# Reading a Helical Binder Against a Carrier Domain

Start with Ser39. In carrier domains, a conserved serine at the head of a helix carries the flexible arm that holds the cargo, and here Ser39 sits in the middle of the surface a binder must cover. Around it lie greasy side chains (Leu40, Met42, Leu46, Leu62), acidic ones (Asp38, Glu50, Glu51, Asp58) and one imidazole, His43.

The target is a carrier domain-containing protein from Stenotrophomonas, and the binder is a 65-residue minibinder. Its short N-terminal loop and helix 1 run along the target from Val66 to Leu40, while helix 2 covers His43 and Ala59. Every structure and outcome below is computed; none has been measured.

Target sequence: MNTELNLQDLRRLTAAHLGRPLEEIGSQQRLVEDLEIDSLEMHALLIQIEEAGGTLPDAEALRDVVTLADLYRAMVGPDAPPWSA

Starting binder sequence: SNKRINLYKLLSEGFPKDLERMKEKFIREHGGEPSKEDMKEFIKKMESLKERHEEFQEEVERELQ

The predicted pose of the binder on its target:
């Protein structure tokens, strides 16, 4: 039973949210500077992540989030499974 | 990595100007005359985003106290 969001799911949600091809959404791209996500789009994306079953980090943890991979790491904590890009 | 703009900064500082930009874009895309159904959907989206932003602000305020 695969009910938890993984990083690939996060990429798919982000691509759909931005209306862009999946291959353009790299996990190491900066959410603001590279993907050009604004604060409204980010709130909407966080809502979609929660609705898909993801657990959002608290506000303080967001200080460490610059890329989509950073967001995923903050969501799952230090026990996150290994990723392959 | 270079952490010039993190999500905390984006969400803390960007919401008012980005909300105004969203309203302007919505009106522009509908030629100044949105349908009733488009207006209802837009208002619902805007209210959901405002609620999410207020939750973030409350969490920030708790961290300061």
């Amino acid at each position: 039973m695969n009910t938890e969001l993984n990083l690939q799911d996060l990429r798919r949600l982000t691509a759909a949210h931005l209306g862009r091809p999946l291959e353009e959404i790299g996990s190491q791209q900066r959410l603001v500077e590279d993907l050009e996500i604004d604060s409204l789009e980010m709130h909407a994306l966080l809502i979609q992540i929660e609705e898909a079953g993801g657990t959002l980090p608290d506000a303080e943890a967001l200080r460490d989030v610059v890329t989509l991979a950073d967001l995923y790491r903050a969501m799952v904590g230090p026990d996150a499974p290994p990723w392959s890009a | 990595s270079n952490k010039r703009i993190n999500l905390y900064k984006l969400l803390s500082e960007g919401f008012p100007k980005d909300l105004e930009r969203m309203k302007e874009k919505f009106i522009r895309e509908h030629g100044g005359e949105p349908s009733k159904e488009d207006m209802k959907e837009f208002i619902k989206k805007m209210e959901s985003l405002k609620e999410r932003h207020e939750e973030f602000q409350e969490e920030v305020e708790r961290e300061l106290q």

## D18E

Binder Asp18, on helix 1, packs against target Asp38 and Leu40, and its side chain hydrogen-bonds to both the backbone and the side chain of Ser39. The mutation keeps the negative charge but lengthens the side chain.

With D18E in place, the binder is predicted to underperform the starting design by a wide margin, so the start is retained. The model finds no reliable placement for the variant, leaving no new contacts to read. Perhaps the extra length is poorly tolerated beside Ser39.

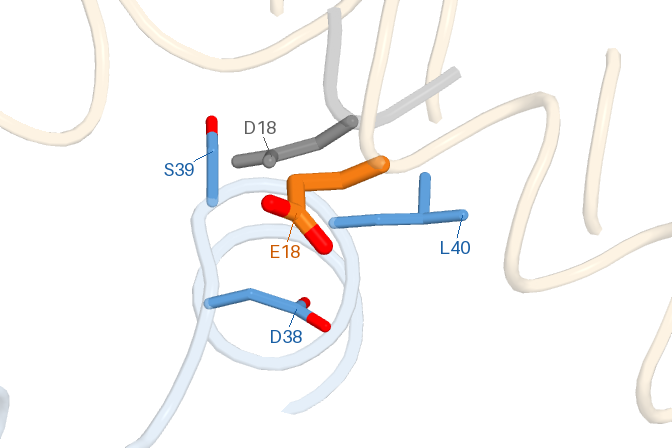
D18E beside target residues Asp38, Ser39 and Leu40, with the old side chain in gray, the new one in orange and the target's residues in blue. Only one of the repeated predictions is pictured each time, with dashes for its possible hydrogen bonds; a bond that most other predictions lack is treated as absent in the text.

## F15E and H53S

Phe15, on helix 1, packs on target Leu40 and His43. His53, on helix 2, packs on His43 and hydrogen-bonds to it. This variant puts an acid at 15 and a small polar group at 53.

Predicted binding strength for the F15E and H53S variant is far lower than for the best design so far, still the start. Again the binder has no dependable pose. A charge replacing an aromatic ring near Leu40 is a plausible problem, but the pair cannot be separated.

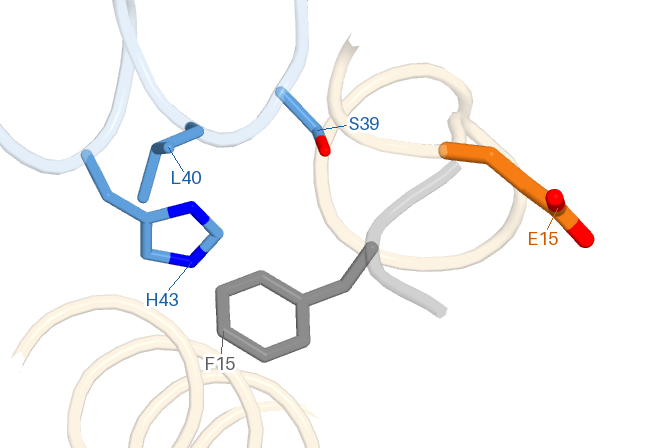
F15E beside target residues Ser39, Leu40 and His43.

## H53W and F56W

Both mutations fall on helix 2. His53 has the His43 contacts just described, and Phe56 packs on target Ala59. Each is replaced by the largest aromatic side chain.

For the H53W and F56W variant, the predicted affinity declines sharply, and the start remains the reference. No pose can be trusted here. Two bulky indoles may be too much for the space available, though which one matters more is unknown.

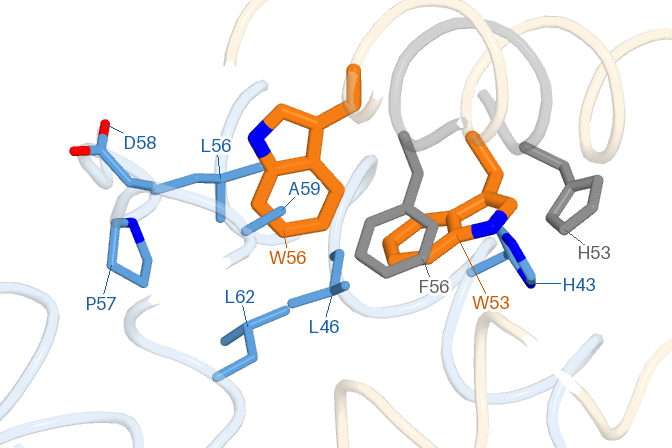
H53W and F56W near target residues His43, Ala59 and Leu62.

## L11F

Leu11, on helix 1, packs on target Ser39, Met42 and His43. The mutation swaps a branched aliphatic side chain for a larger aromatic one.

With L11F in place, the binder is predicted to outbind the starting design, and it becomes the best design so far. Phe11 keeps all three contacts and adds Leu46 and Leu62, while the binder's Phe56 now reaches Leu62 too. The larger greasy side chain probably buries more of this hydrophobic patch.

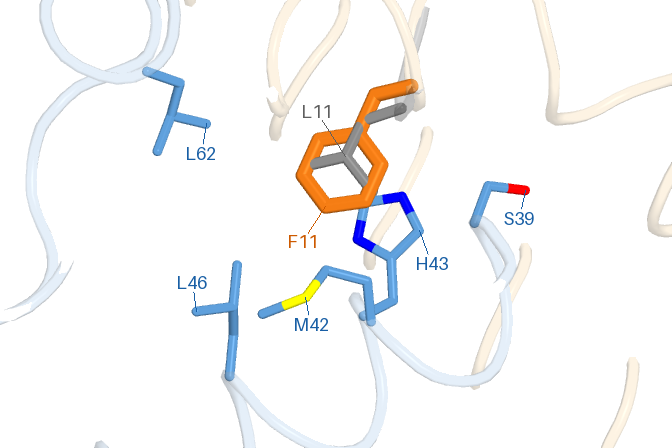
L11F among target residues Ser39, Met42, His43, Leu46 and Leu62.

## F15Y and E59A

Phe15 still packs on Leu40 and His43. Glu59, on helix 2, packs on target Asp58 and Ala59 and hydrogen-bonds through its side chain to the backbone of Ala59, despite sitting near the like charge of Asp58. The variant adds a hydroxyl at 15 and trims 59 to a methyl group.

Binding strength for this variant is predicted to be far lower than for the best design so far, which stays L11F. Neither new side chain keeps a steady contact with the target. Binder Glu63 picks up the hydrogen bond to the backbone of target Ala59, but this does not rescue the prediction. Alanine cannot make the side-chain hydrogen bond that Glu59 made, which may be part of the loss.

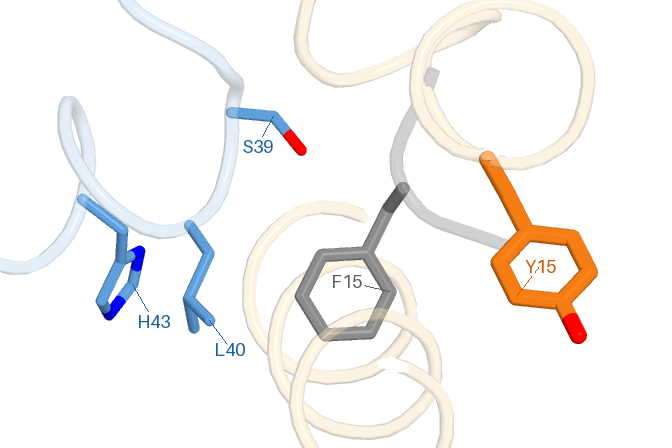
F15Y beside target residues Ser39, Leu40 and His43.

## F15L and R52E

Here Phe15 becomes a smaller, non-aromatic side chain. Arg52, on helix 2, packs on target His43 and Ile47 and forms a salt bridge with Glu50; the second mutation reverses its charge.

For the F15L and R52E variant, the predicted affinity declines, and L11F is kept. The binder settles in a different pose, where Leu15 has no steady contact and Glu52 only grazes Leu40. An acid at 52 cannot pair with acidic Glu50, a likely contributor, though the effect of F15L is not isolated.

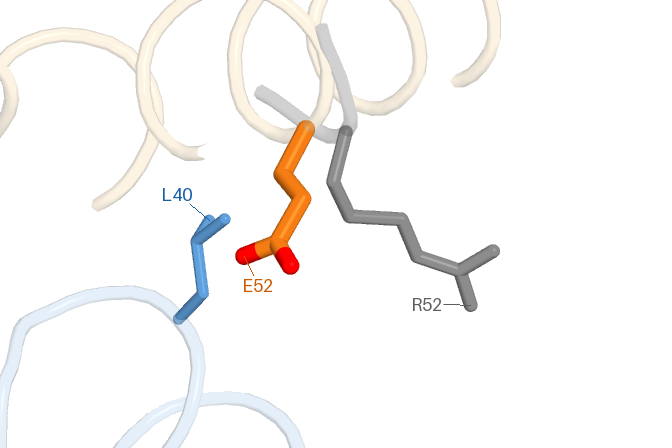
R52E near target residue Leu40, with the old binder laid onto the new pose.

## L10Y and F56R

Leu10, on helix 1, packs on target Val32, Asp38, Ser39 and Met42. Phe56 packs on Ala59 and Leu62. One mutation brings in a larger, polar-tipped ring, the other a positive charge.

With both mutations in place, the binder is predicted to fall far behind the best design so far, which does not change. The model offers no firm pose. Arginine is a poor replacement for a ring resting on Leu62, and tyrosine may be too large at 10; either could be responsible.

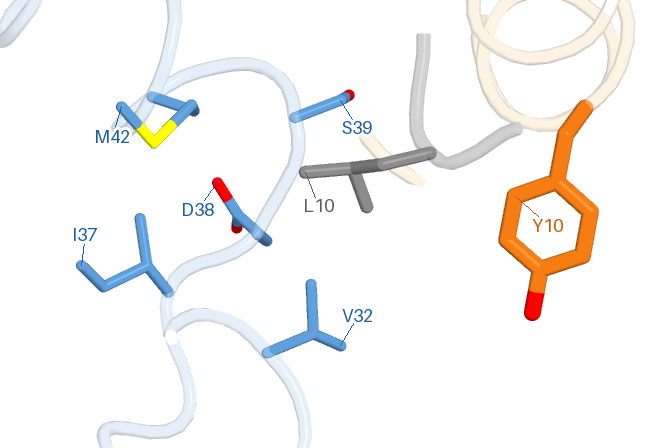
L10Y near target residues Val32, Asp38, Ser39 and Met42, with the variant laid onto the earlier design's pose.

## I5W and F15N

Ile5, in the N-terminal loop, packs on target Val32 and Glu33, and its backbone hydrogen-bonds to Glu33. It becomes a tryptophan, while Phe15, on Leu40 and His43, becomes a small polar asparagine.

Predicted binding strength for the I5W and F15N variant is much lower than for the best design so far, and L11F carries on. The pose is too uncertain to interpret. Asparagine offers little greasy surface to Leu40, one possible reason among two entangled changes.

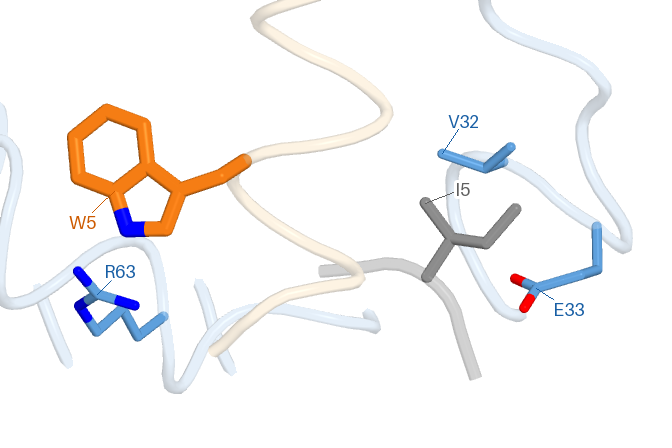
I5W near target residues Val32, Glu33 and Arg63, with the variant laid onto the earlier design's pose.

## L10A and H53S

Leu10 and its four contacts return, this time cut back to alanine. His53, which packs on and hydrogen-bonds to His43, again becomes serine.

For the L10A and H53S variant, the predicted affinity drops steeply, so L11F stays in front. No credible pose emerges. Both mutations remove side-chain bulk from the interface, which may leave it underfilled.

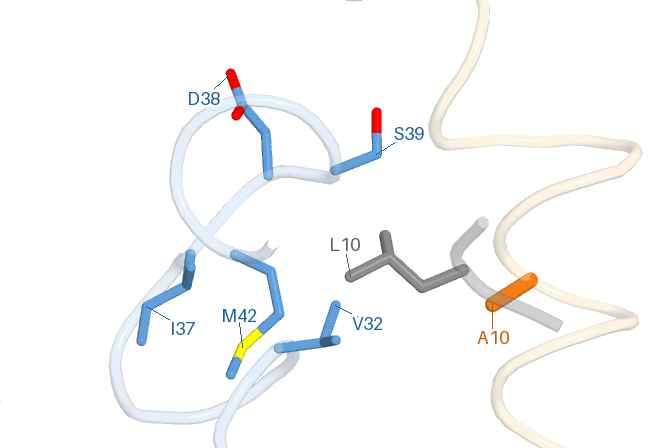
L10A near target residues Val32, Asp38, Ser39 and Met42, with the variant laid onto the earlier design's pose.

## N6W and E59W

Asn6, in the loop, packs on target Arg63 and hydrogen-bonds through its side chain to that residue's backbone. Glu59 holds Asp58 and Ala59 as before. Both become tryptophan.

With N6W and E59W in place, the binder is predicted to underperform the best design so far severely, and it is set aside. Its position on the target remains unresolved. Tryptophan is far bulkier than either original and lacks their amide or acid group, so the old hydrogen bonds could not simply carry over.

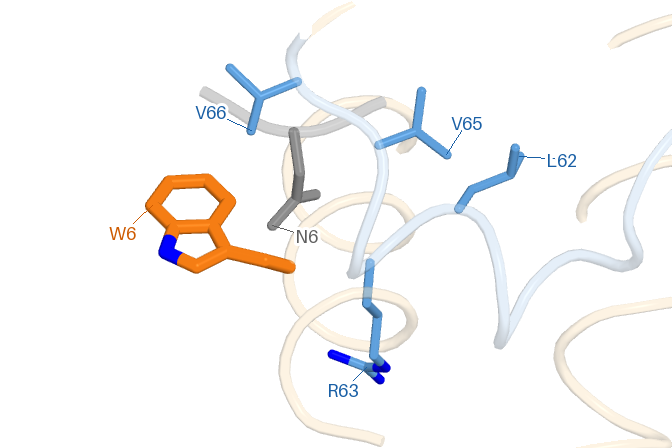
N6W near target residues Leu62, Arg63, Val65 and Val66, with the variant laid onto the earlier design's pose.

## I5Y and L49K

Ile5 packs on Val32 and Glu33. Leu49, on helix 2, packs on target Leu40, His43 and Ala44. The mutations introduce a phenol at 5 and a positive charge at 49.

Binding strength for the I5Y and L49K variant is predicted to be far lower than for the best design so far, still L11F. The model cannot place this binder with confidence. Lysine's charge is ill suited to a spot lined by Leu40 and Ala44, though I5Y may share the blame.

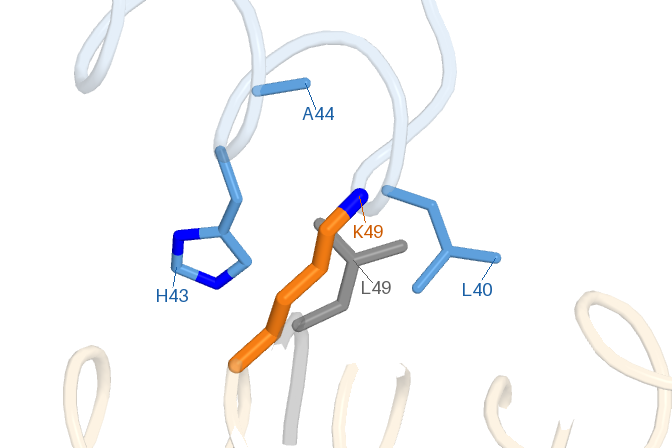
L49K near target residues Leu40, His43 and Ala44, with the variant laid onto the earlier design's pose.

## N6W and D18H

Asn6, bound to the backbone of Arg63, becomes tryptophan again. Asp18, with its hydrogen bonds to Ser39, becomes histidine, which removes the like charge near Asp38.

For the N6W and D18H variant, the predicted affinity declines heavily, and L11F is retained. No trustworthy pose is available. Losing the acid that bonds to Ser39 may cost more than easing the repulsion gains, but N6W clouds the comparison.

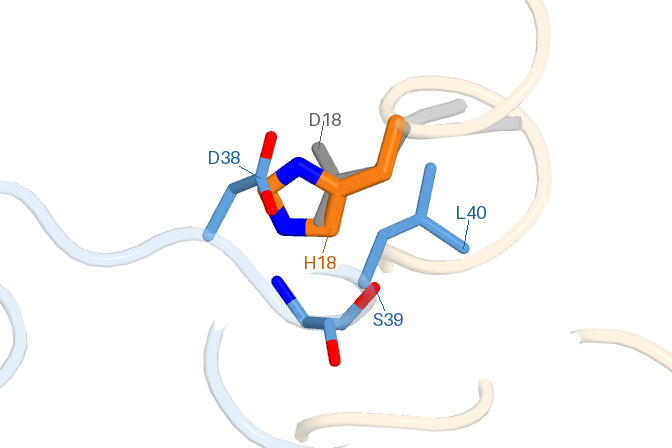
D18H near target residues Asp38, Ser39 and Leu40, with the variant laid onto the earlier design's pose.

## H53Q and E59Q

His53 packs on and hydrogen-bonds to His43. Glu59 packs on Asp58 and Ala59 and bonds to the backbone of Ala59. Both become glutamine, a neutral side chain that can still hydrogen-bond.

With H53Q and E59Q in place, the binder is predicted to outbind the L11F design, and both mutations are carried forward. Gln53 and Gln59 keep every contact their predecessors had. Removing a negative charge near Asp58 may ease repulsion, although the pair leaves each contribution open.

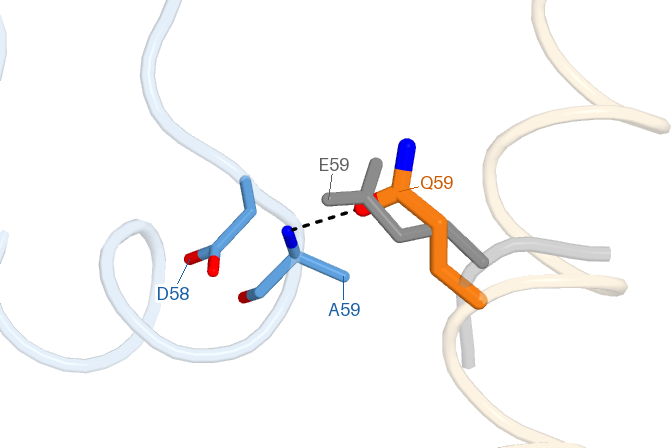
E59Q beside target residues Asp58 and Ala59.

## L10I

Leu10, on Val32, Asp38, Ser39 and Met42, is now changed alone, to a side chain of the same size and greasiness but different branching.

Binding strength for the L10I variant is predicted to be far lower than for the best design so far, which keeps Leu10. The modelled pose is not dependable. Since size and polarity barely change, side-chain shape is the likely issue.

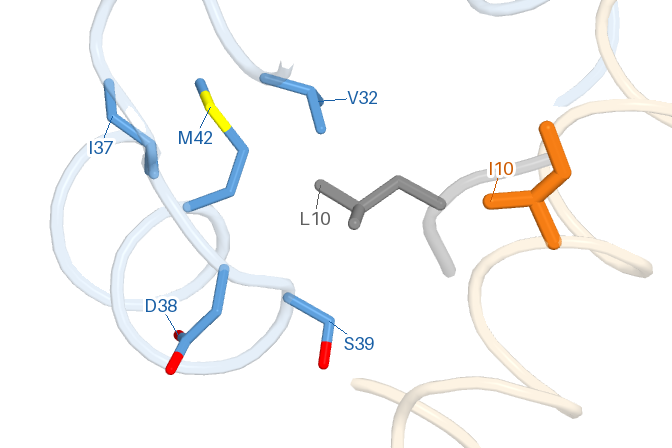
L10I near target residues Val32, Asp38, Ser39 and Met42, with the variant laid onto the earlier design's pose.

## Q53N

Gln53 packs on and hydrogen-bonds to target His43. The mutation keeps the amide but shortens the side chain.

For the Q53N variant, the predicted affinity declines, so Gln53 stays. Asn53 retains both contacts with His43. Elsewhere, the backbone of binder Lys3 gains a hydrogen bond to target Arg30, while binder Arg4 loses its packing on Val66. These contacts do not clearly explain the result.

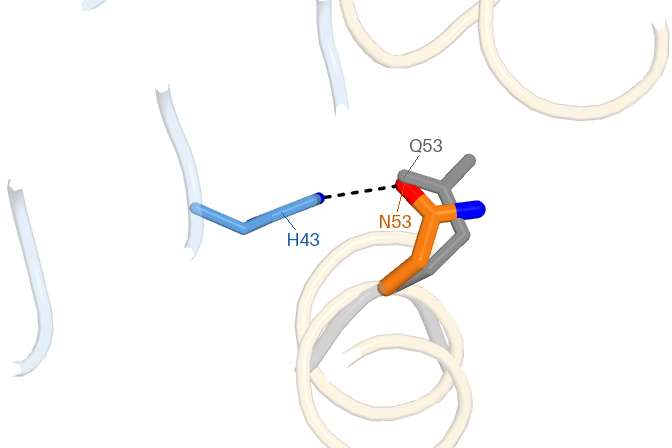
Q53N beside target residue His43.

## L19W and Q53R

Leu19, on helix 1, packs on target Leu40; it becomes tryptophan. Gln53, on His43, becomes a longer, positively charged arginine.

With L19W and Q53R in place, the binder is predicted to trail the best design so far by a large margin, and neither mutation is kept. Its pose is unresolved. Both new side chains are larger than the old, so crowding is possible.

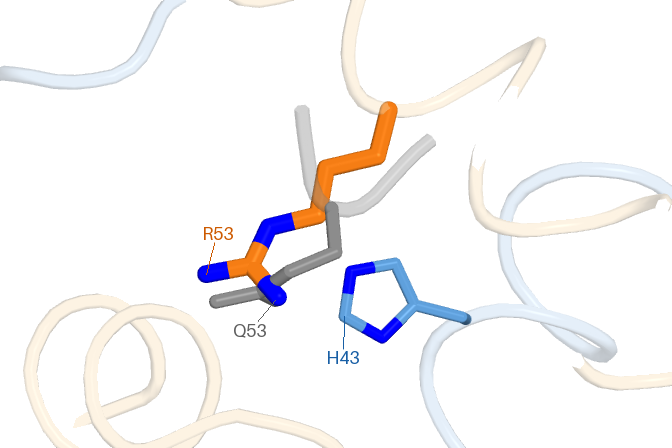
Q53R beside target residue His43.

## F11G

Phe11 packs on target Ser39, Met42, His43, Leu46 and Leu62. The mutation removes the whole side chain.

Binding strength for the F11G variant is predicted to be far lower than for the best design so far, so Phe11 remains. The binder no longer has a convincing pose. Glycine cannot fill the greasy space the ring occupied, and it also tends to loosen helices.

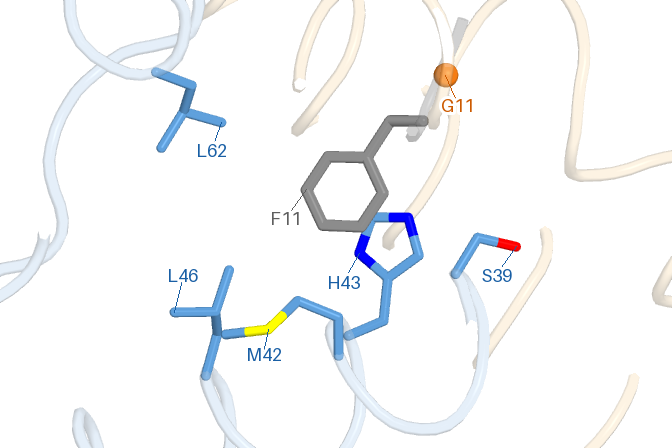
F11G near target residues Ser39, Met42, His43, Leu46 and Leu62, with the variant laid onto the earlier design's pose.

## R4P and S48K

Arg4, in the loop, packs on target Val66. Ser48, on helix 2, has no steady contact with the target. They become a rigid proline and a long, positively charged lysine.

For the R4P and S48K variant, the predicted affinity improves, and both mutations join the best design so far. Pro4 still packs on Val66, while Lys48 packs on Ile47 and forms a salt bridge with Glu51. That new charge pairing is a plausible source of the gain, though R4P is not tested alone.

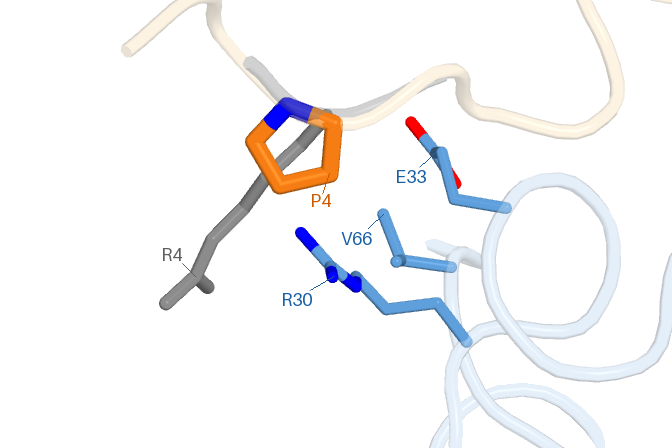
R4P near target residues Arg30, Glu33 and Val66.

## M22H

Met22, on helix 1, packs on target Leu40. The mutation replaces a flexible greasy side chain with a ring that can also hydrogen-bond.

With M22H in place, the binder is predicted to outbind the best design so far, and takes over that role. His22 keeps its packing on Leu40 and adds a hydrogen bond to Asp38, which likely accounts for the improvement.

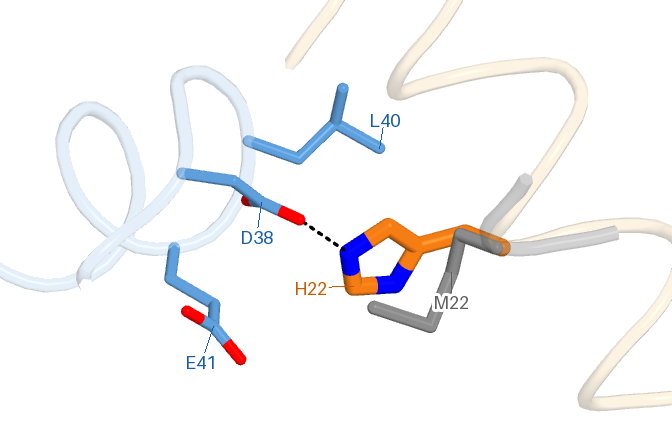
M22H near target residues Asp38, Leu40 and Glu41.

## The final design

The M22H variant is the overall best. It combines R4P, L11F, M22H, S48K, H53Q and E59Q, and is predicted to bind far better than the start.

Final binder sequence: SNKPINLYKLFSEGFPKDLERHKEKFIREHGGEPSKEDMKEFIKKMEKLKERQEEFQEQVERELQ

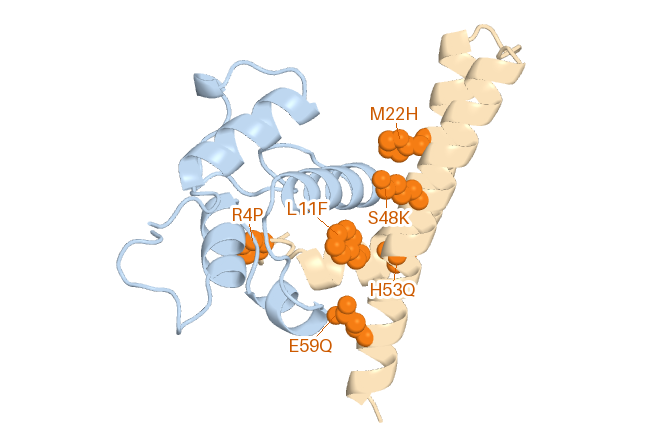
The whole final complex, with the target in pale blue, the binder in pale orange and the side chains that differ from the start as orange spheres.

## What this target wants from a binder

The predictions favor a greasy core on helix 1. Position 11 wants a large aromatic: phenylalanine improves on leucine, and glycine fails badly. Position 10 wants leucine itself, since even isoleucine alone is predicted to be much worse.

Next to Ser39, position 18 favors aspartate. Glutamate alone fares far worse, and histidine does too, though only alongside N6W. At 22, histidine suits the site by serving both Leu40 and Asp38.

On helix 2, the acidic target surface favors positive or neutral side chains. Lysine at 48 and arginine at 52 pair with Glu51 and Glu50, and glutamine at 59 keeps its hydrogen bond without a charge near Asp58. Glutamine also looks best at 53, where shortening it to asparagine costs predicted affinity. Most of this helix 2 evidence comes from paired mutations, so it is suggestive.

The same doubt covers Ile5, Asn6, Phe15, Leu19, Leu49 and Phe56. Every replacement tried there does worse, but always with a partner; keeping the original is the cautious choice. Avoid charges against the greasy patch, acids facing Glu50, and oversized rings where the fit is already close.